Biochemist: The site on this Sulfobacillus MaoC family dehydratase mixes threonine-rich strands with charged loops. How does a minibinder cover such a surface without burying polar groups unpaired?

Structural biologist: That is the problem facing our 71-residue binder, whose strand and helices lie against the site. All structures and binding effects here are computed estimates, and only experiments could confirm them.

Biochemist: The target sequence is: MYFEEFRPGTAYTLRPIEVTEQAILQFASVFDPQRIHLDPEFARKGPFGGLIASGYHTLSWVWSRWIEANVLGDESMGGPGLDRVEWLAPVRPGDTLTTVVTITSVRRSKSRPRGIVSMHFEVVNQDGTRVMAYDAAALVRLRPEEEG

The starting binder, our first reference, is: GDYVVVVVTSPRDVEEAARAAVRAVADAFRRRGNSPESRRRAERLARAIVQILLRALREFQRAERRRRRRR

The two are predicted to dock like this:
């Protein structure tokens, strides 16, 4: 979507994530090799009572569902960062995660031919428990002028 | 990709979005059977989504009031 198509107050409910033990182990083996994410027996004896996904895994997985929705699309020019990433509850094998992305504000850049789209992400599990929340911004191309 | 899009700028919009969210959640769980447990989970999830949308509406209305005052 071009910048001019984004409207504050728009919300997107994304395709759910089915969390599997295999996916948790695969991600953690490369990106977060802590025993609480790699070793079900160790994790079972710990404070979480079982294997849990890395918070960074959940963040990446949620972002992949947003990109899959193709709302940003090819008009996205990257983003300046994330803000206030909160991991609010554990993510476990067998969980189903549902994400709601809300467009919170839009602002045209004064110095560059692009817009800034602010988004809020809320992630809940199958029981309605919040598991993660964060803010993100995207830099988005302006609609091209037609040449007459 | 599958997603549900709604505009949340009025209480009426939240009511419409709640119905869409219930349908989307029901569709996501349909393949898992129609047990009482599955139904209860879908209802809790739909309520959680509605609360997110209500929060989004309140933030939109607050931002609109600030924008009009600055004019």

What happens with L45D/F60I, in the binder's second helix?

Structural biologist: Leu45 grazes the target around Val124 and Gly128, while Phe60 rests on target Pro8. The design ranks far lower, with no reliable placement. Burying a carboxylate or losing the ring could be responsible; the pair cannot tell us which.

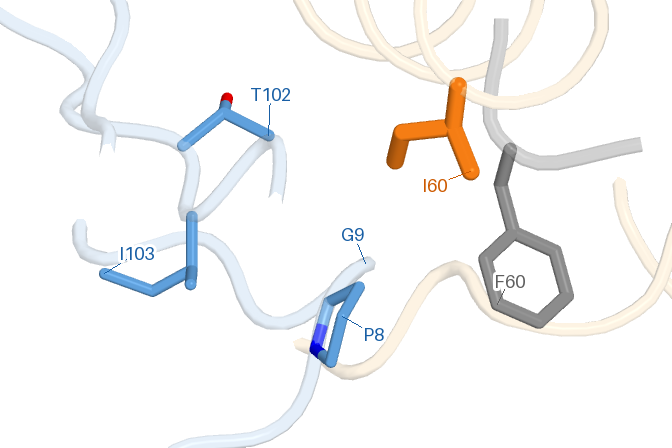
F60I near target Pro8 and Gly9, with the old side chain gray, the new one orange and target residues blue. Only one of the repeated predictions is pictured each time, with dashes for its possible hydrogen bonds; the discussion ignores those that don't recur across predictions.

Biochemist: And V7L, on the binder's strand?

Structural biologist: Val7 lightly touches target Gly9 and Thr10. The modelled interface improves, making this the reference. Leucine also brushes target Pro8, so its extra reach may help, although the contacts remain light.

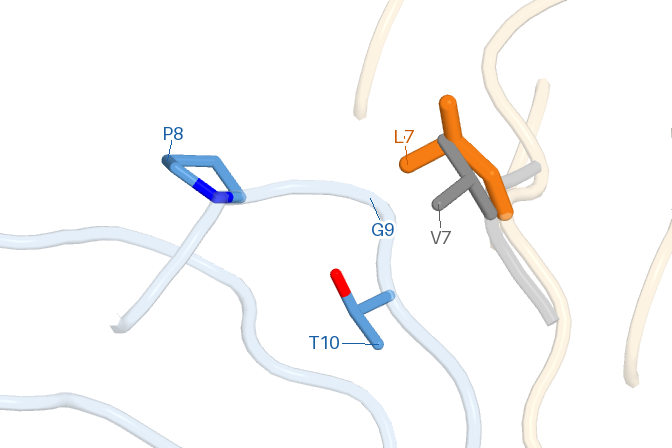
V7L beside target Pro8, Gly9 and Thr10.

Biochemist: What about L7I/L53V?

Structural biologist: Leu7 has those light contacts, and Leu53, in the second helix, skims target Ala11 and Val100. The design underperforms badly in silico and finds no dependable pose. Both replacements branch at the beta carbon, which might spoil the fit, but neither is isolated.

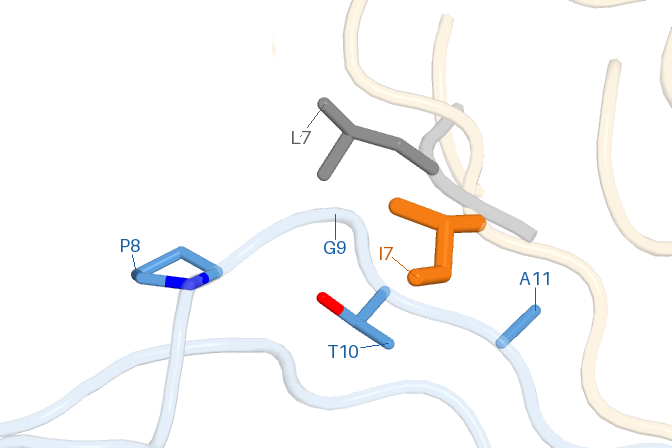
L7I beside target Pro8, Gly9, Thr10 and Ala11.

Biochemist: What does R62A do?

Structural biologist: Arg62, in the second helix, has no lasting contact with the target. The ranking is essentially unchanged, and the reference stays. Alanine makes no steady contact either, suggesting this position contributes little.

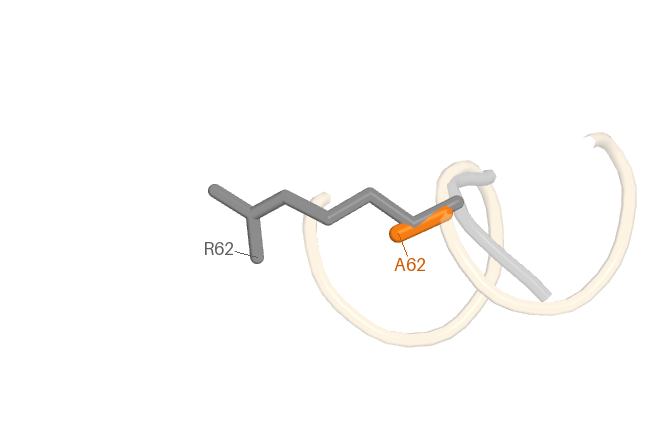
R62A, with no target residue close enough to draw.

Biochemist: How about I49L/E59I, in the same helix?

Structural biologist: Ile49 grazes target Thr98 and Val100; Glu59 has no steady partner. The design ranks about level, so neither replacement is kept. Leu49 additionally brushes target Val124, and Ile59 meets target Pro8, Gly9 and Thr104. However, binder Val8 loses its backbone hydrogen bond to Gly9, and binder Arg55 its salt bridge to target Glu122. Gains and losses may cancel.

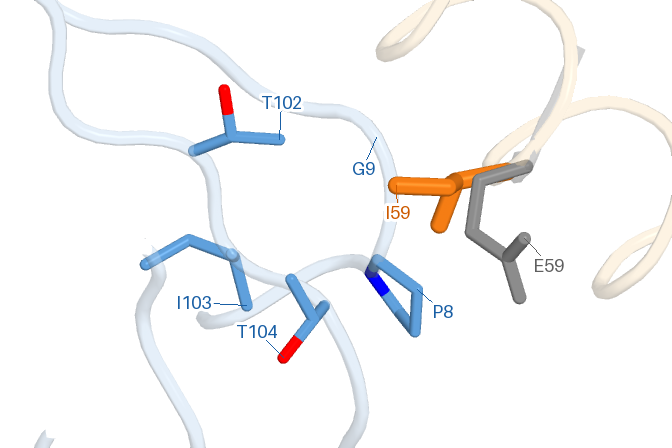
E59I near target Pro8, Gly9 and Thr104, with the old binder laid onto the new pose.

Biochemist: What comes of F29Q/A48R?

Structural biologist: Phe29, in the first helix, just reaches target Gln126, and Ala48, in the second, sits against target Gly128. By the model, this design is more likely to bind, and it becomes the reference. Gln29 hydrogen-bonds to target Thr96 and the Gly94 backbone. Arg48 lies along target Val124, Gly128 and Arg130, hydrogen-bonding to the Gly128 backbone.

The pose shifts, bringing binder Ala24 onto target Pro16 and binder Val25 onto target Thr96 and Gln126, while two strand hydrogen bonds and the Arg55 salt bridge go. Long polar side chains plausibly suit these exposed backbone oxygens, though the credit belongs to the pair.

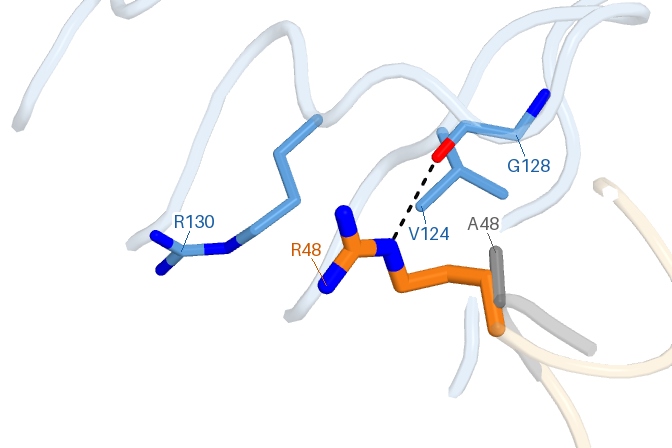
A48R with target Val124, Gly128 and Arg130.

Biochemist: And A63R, farther along the second helix?

Structural biologist: Ala63 sits against target Pro8. The modelled interface deteriorates sharply. Arginine hydrogen-bonds to the backbone of target Thr104, but the pose shifts and binder Gln29 loses its bond to Gly94. Accommodating the long side chain seems to cost more than the new bond returns.

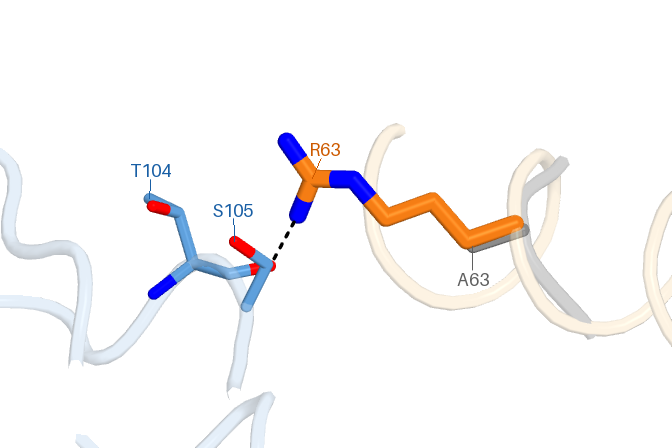
A63R near target Thr104 and Ser105, with the old binder laid onto the new pose.

Biochemist: What does L53S do on its own?

Structural biologist: Leu53 lightly touches target Ala11 and Val100. With serine the design ranks much lower and has no trustworthy placement. A small hydroxyl probably cannot replace leucine's nonpolar bulk, whether against that patch or within the binder.

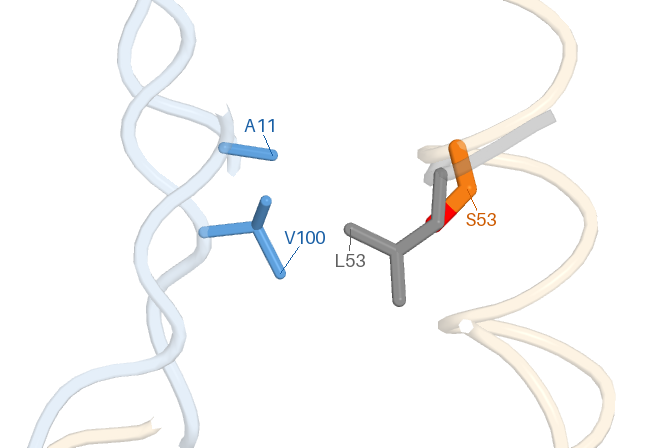
L53S beside target Ala11 and Val100.

Biochemist: How does E64D fare?

Structural biologist: Glu64, in the second helix, brushes target Arg7. The design is far less likely to bind, by the model. Aspartate keeps the charge but has no steady contact. Shorter reach and weaker helix propensity may matter, though the contacts hardly explain so large a drop.

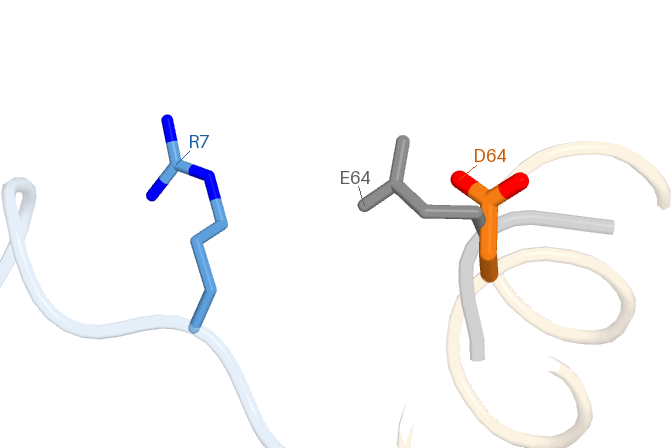
E64D near target Arg7.

Biochemist: And L7Y, back on the strand?

Structural biologist: Leu7 now grazes only target Thr10. Tyrosine underperforms severely in silico, leaving the pose uncertain. Since leucine ranks above valine too, I infer that this position suits a medium aliphatic side chain and lacks room for a rigid ring.

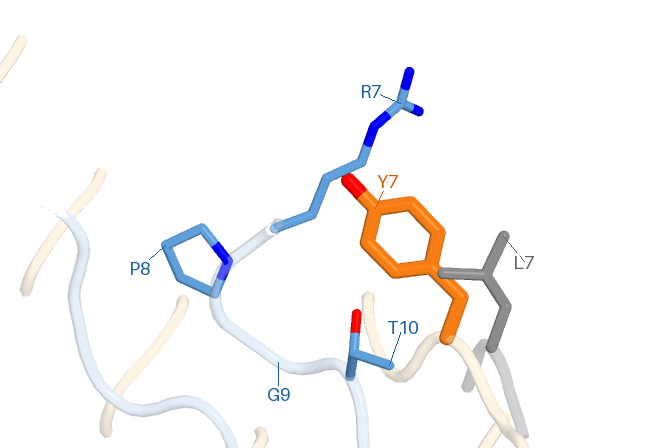
L7Y beside target Arg7, Pro8, Gly9 and Thr10.

Biochemist: What about R41D?

Structural biologist: Arg41, in the second helix, forms a salt bridge with target Asp127. The design ranks far below the reference. Asp41 puts a negative charge near that same carboxylate, so attraction presumably becomes repulsion. A salt bridge gained between binder Arg32 and target Glu18 does not compensate.

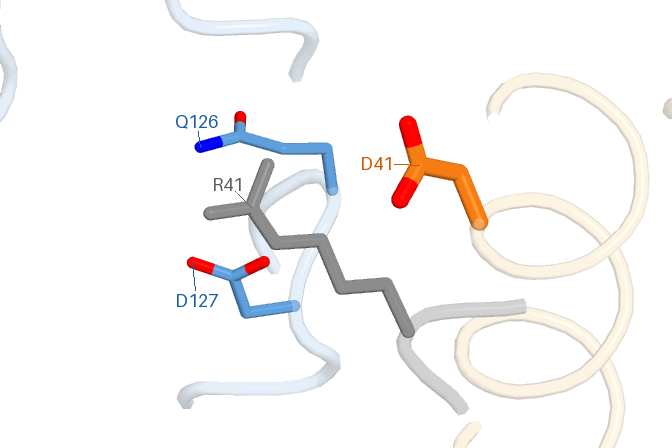
R41D near target Gln126 and Asp127.

Biochemist: What happens with Q29I/L45V?

Structural biologist: Gln29 bonds to target Gly94 and Thr96, and Leu45 rests against target Gly128. The modelled interface deteriorates greatly. In a shifted pose, Ile29 has no steady partner, Val45 meets target Gln126, and the first helix loses contacts with Pro16 and Thr96. Isoleucine cannot supply glutamine's hydrogen bonds, a plausible cause, but valine may share the blame.

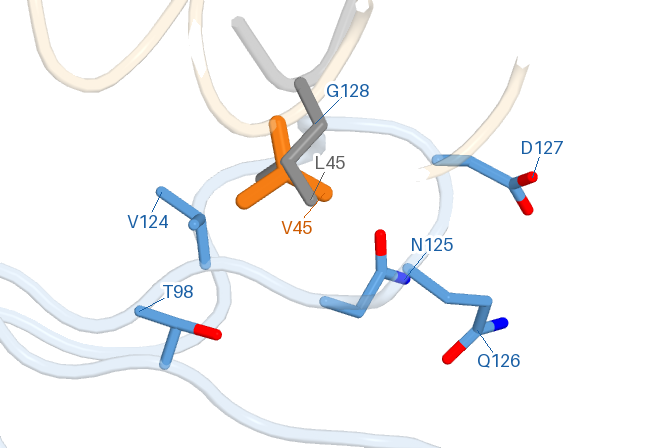
L45V near target Val124, Gln126 and Gly128.

Biochemist: And A56L, in the second helix?

Structural biologist: Ala56 lies lightly against target Gly9, Ala11 and Thr102. By the model, binding becomes much less likely, and no convincing pose emerges. The helix probably approaches the sheet too closely here to admit leucine.

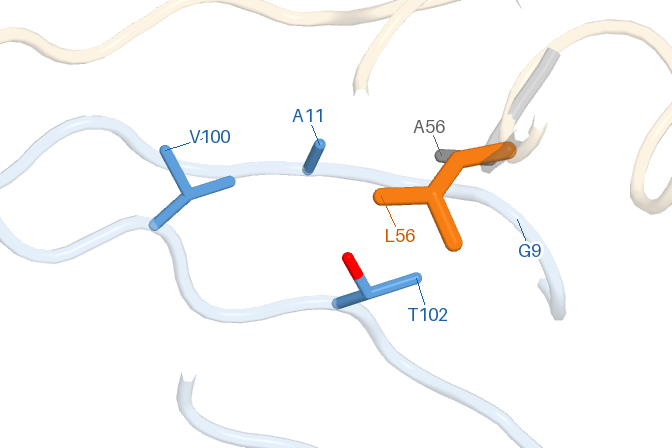
A56L near target Gly9, Ala11, Val100 and Thr102, with the variant laid onto the earlier design's pose.

Biochemist: What does Q29Y do?

Structural biologist: Besides its two hydrogen bonds, Gln29 nestles against target Thr96 and Gln126. The design ranks far lower. Tyrosine merely grazes Thr96, and binder Val25 loses its hold on both residues. With phenylalanine and isoleucine also lacking those bonds, this suggests that the position needs a flexible, well-placed amide more than bulk.

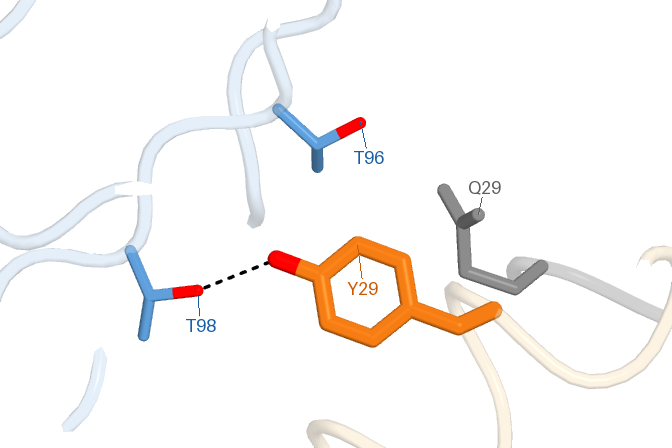
Q29Y near target Thr96 and Thr98, with the old binder laid onto the new pose.

Biochemist: How about I49L by itself?

Structural biologist: Ile49 now just touches target Thr98. The design outperforms the reference in silico and takes its place. Leucine brushes target Thr98, Val100 and Val124, and binder Ala28 settles against Thr96. Moving the branch outward may fit this patch better. The earlier level result involved E59I and a different reference, either of which could have masked a benefit.

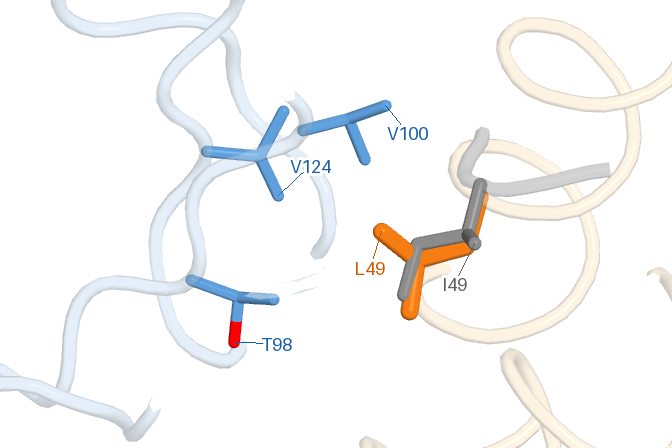
I49L beside target Thr98, Val100 and Val124.

Biochemist: And A17M, in the first helix?

Structural biologist: Ala17 skims target Thr13. The modelled interface deteriorates. Methionine reaches target Ala11, but binder Val8 loses its backbone hydrogen bond to that residue, and binder Val5 and Leu7 lose contact with target Ala69 and Tyr12, respectively. The larger side chain appears to disturb the strand pairing.

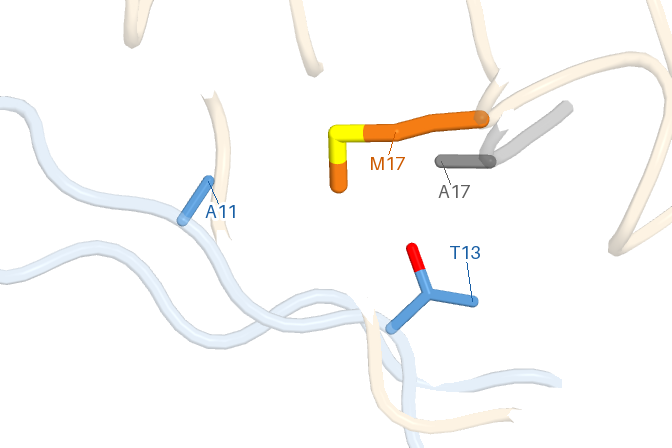
A17M near target Ala11 and Thr13.

Biochemist: What comes of Y3V/F60S?

Structural biologist: Tyr3, in the binder's opening loop, leans on target Arg15, while Phe60 covers target Arg7, Gly9 and Thr10. The design ranks lower. Val3 instead meets target Glu68 and Ala69, and Ser60 hydrogen-bonds to the Gly9 backbone. Binder Arg44 also loses its bond to the backbone of target Asp127. Reduced aromatic coverage may be the cost, but I cannot apportion it between the replacements.

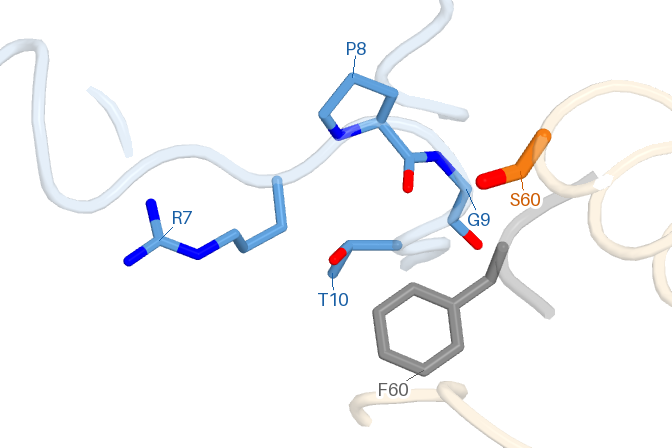
F60S beside target Arg7, Pro8, Gly9 and Thr10.

Biochemist: And I52R?

Structural biologist: Ile52, in the second helix, presses against target Val100 and Glu122. The design underperforms heavily in silico, with no credible placement. Arginine could in principle pair with Glu122, but it probably crowds the sheet and buries charge over Val100.

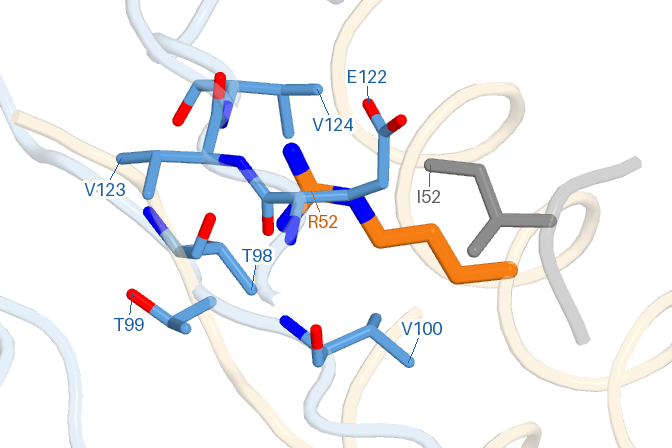
I52R near target Val100, Glu122 and Val124, with the variant laid onto the earlier design's pose.

Biochemist: Which design is best overall?

Structural biologist: The one carrying V7L/F29Q/A48R/I49L. It ranks far higher than the start, and its interface is predicted with confidence.

Its sequence is: GDYVVVLVTSPRDVEEAARAAVRAVADAQRRRGNSPESRRRAERLARRLVQILLRALREFQRAERRRRRRR

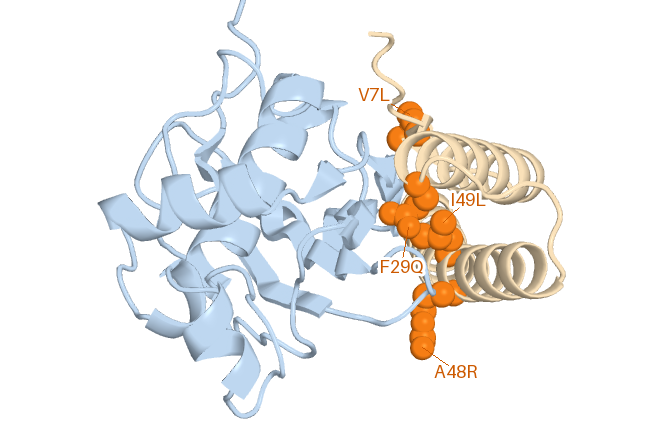
The final complex, with the target pale blue, the binder pale orange and side chains that differ from the start as orange spheres.

Biochemist: So what does this target want from a binder?

Structural biologist: The predictions favor a paired strand and a close-fitting nonpolar center with polar contacts around it. Binder Val6 and Val8 make backbone hydrogen bonds to target Thr13 and Ala11, with leucine preferred between them. Binder Leu49, Ile52 and Leu53 supply aliphatic bulk around target Val100, while positions 17, 56 and 63 do better with alanine than with the larger residues tried.

At the edges, the predictions favor binder Gln29 for target Gly94 and Thr96, and binder Arg41 and Arg44 for target Asp127. Binder Arg48 bonding to the Gly128 backbone and the rings of binder Tyr3 and Phe60 also seem worth keeping, though the evidence comes from paired replacements.

The model argues against tyrosine at binder position 7 or 29, aspartate at 41 or 64, arginine at 52 and serine at 53. It also suggests that a new contact is worth little when it displaces those already holding the binder in place.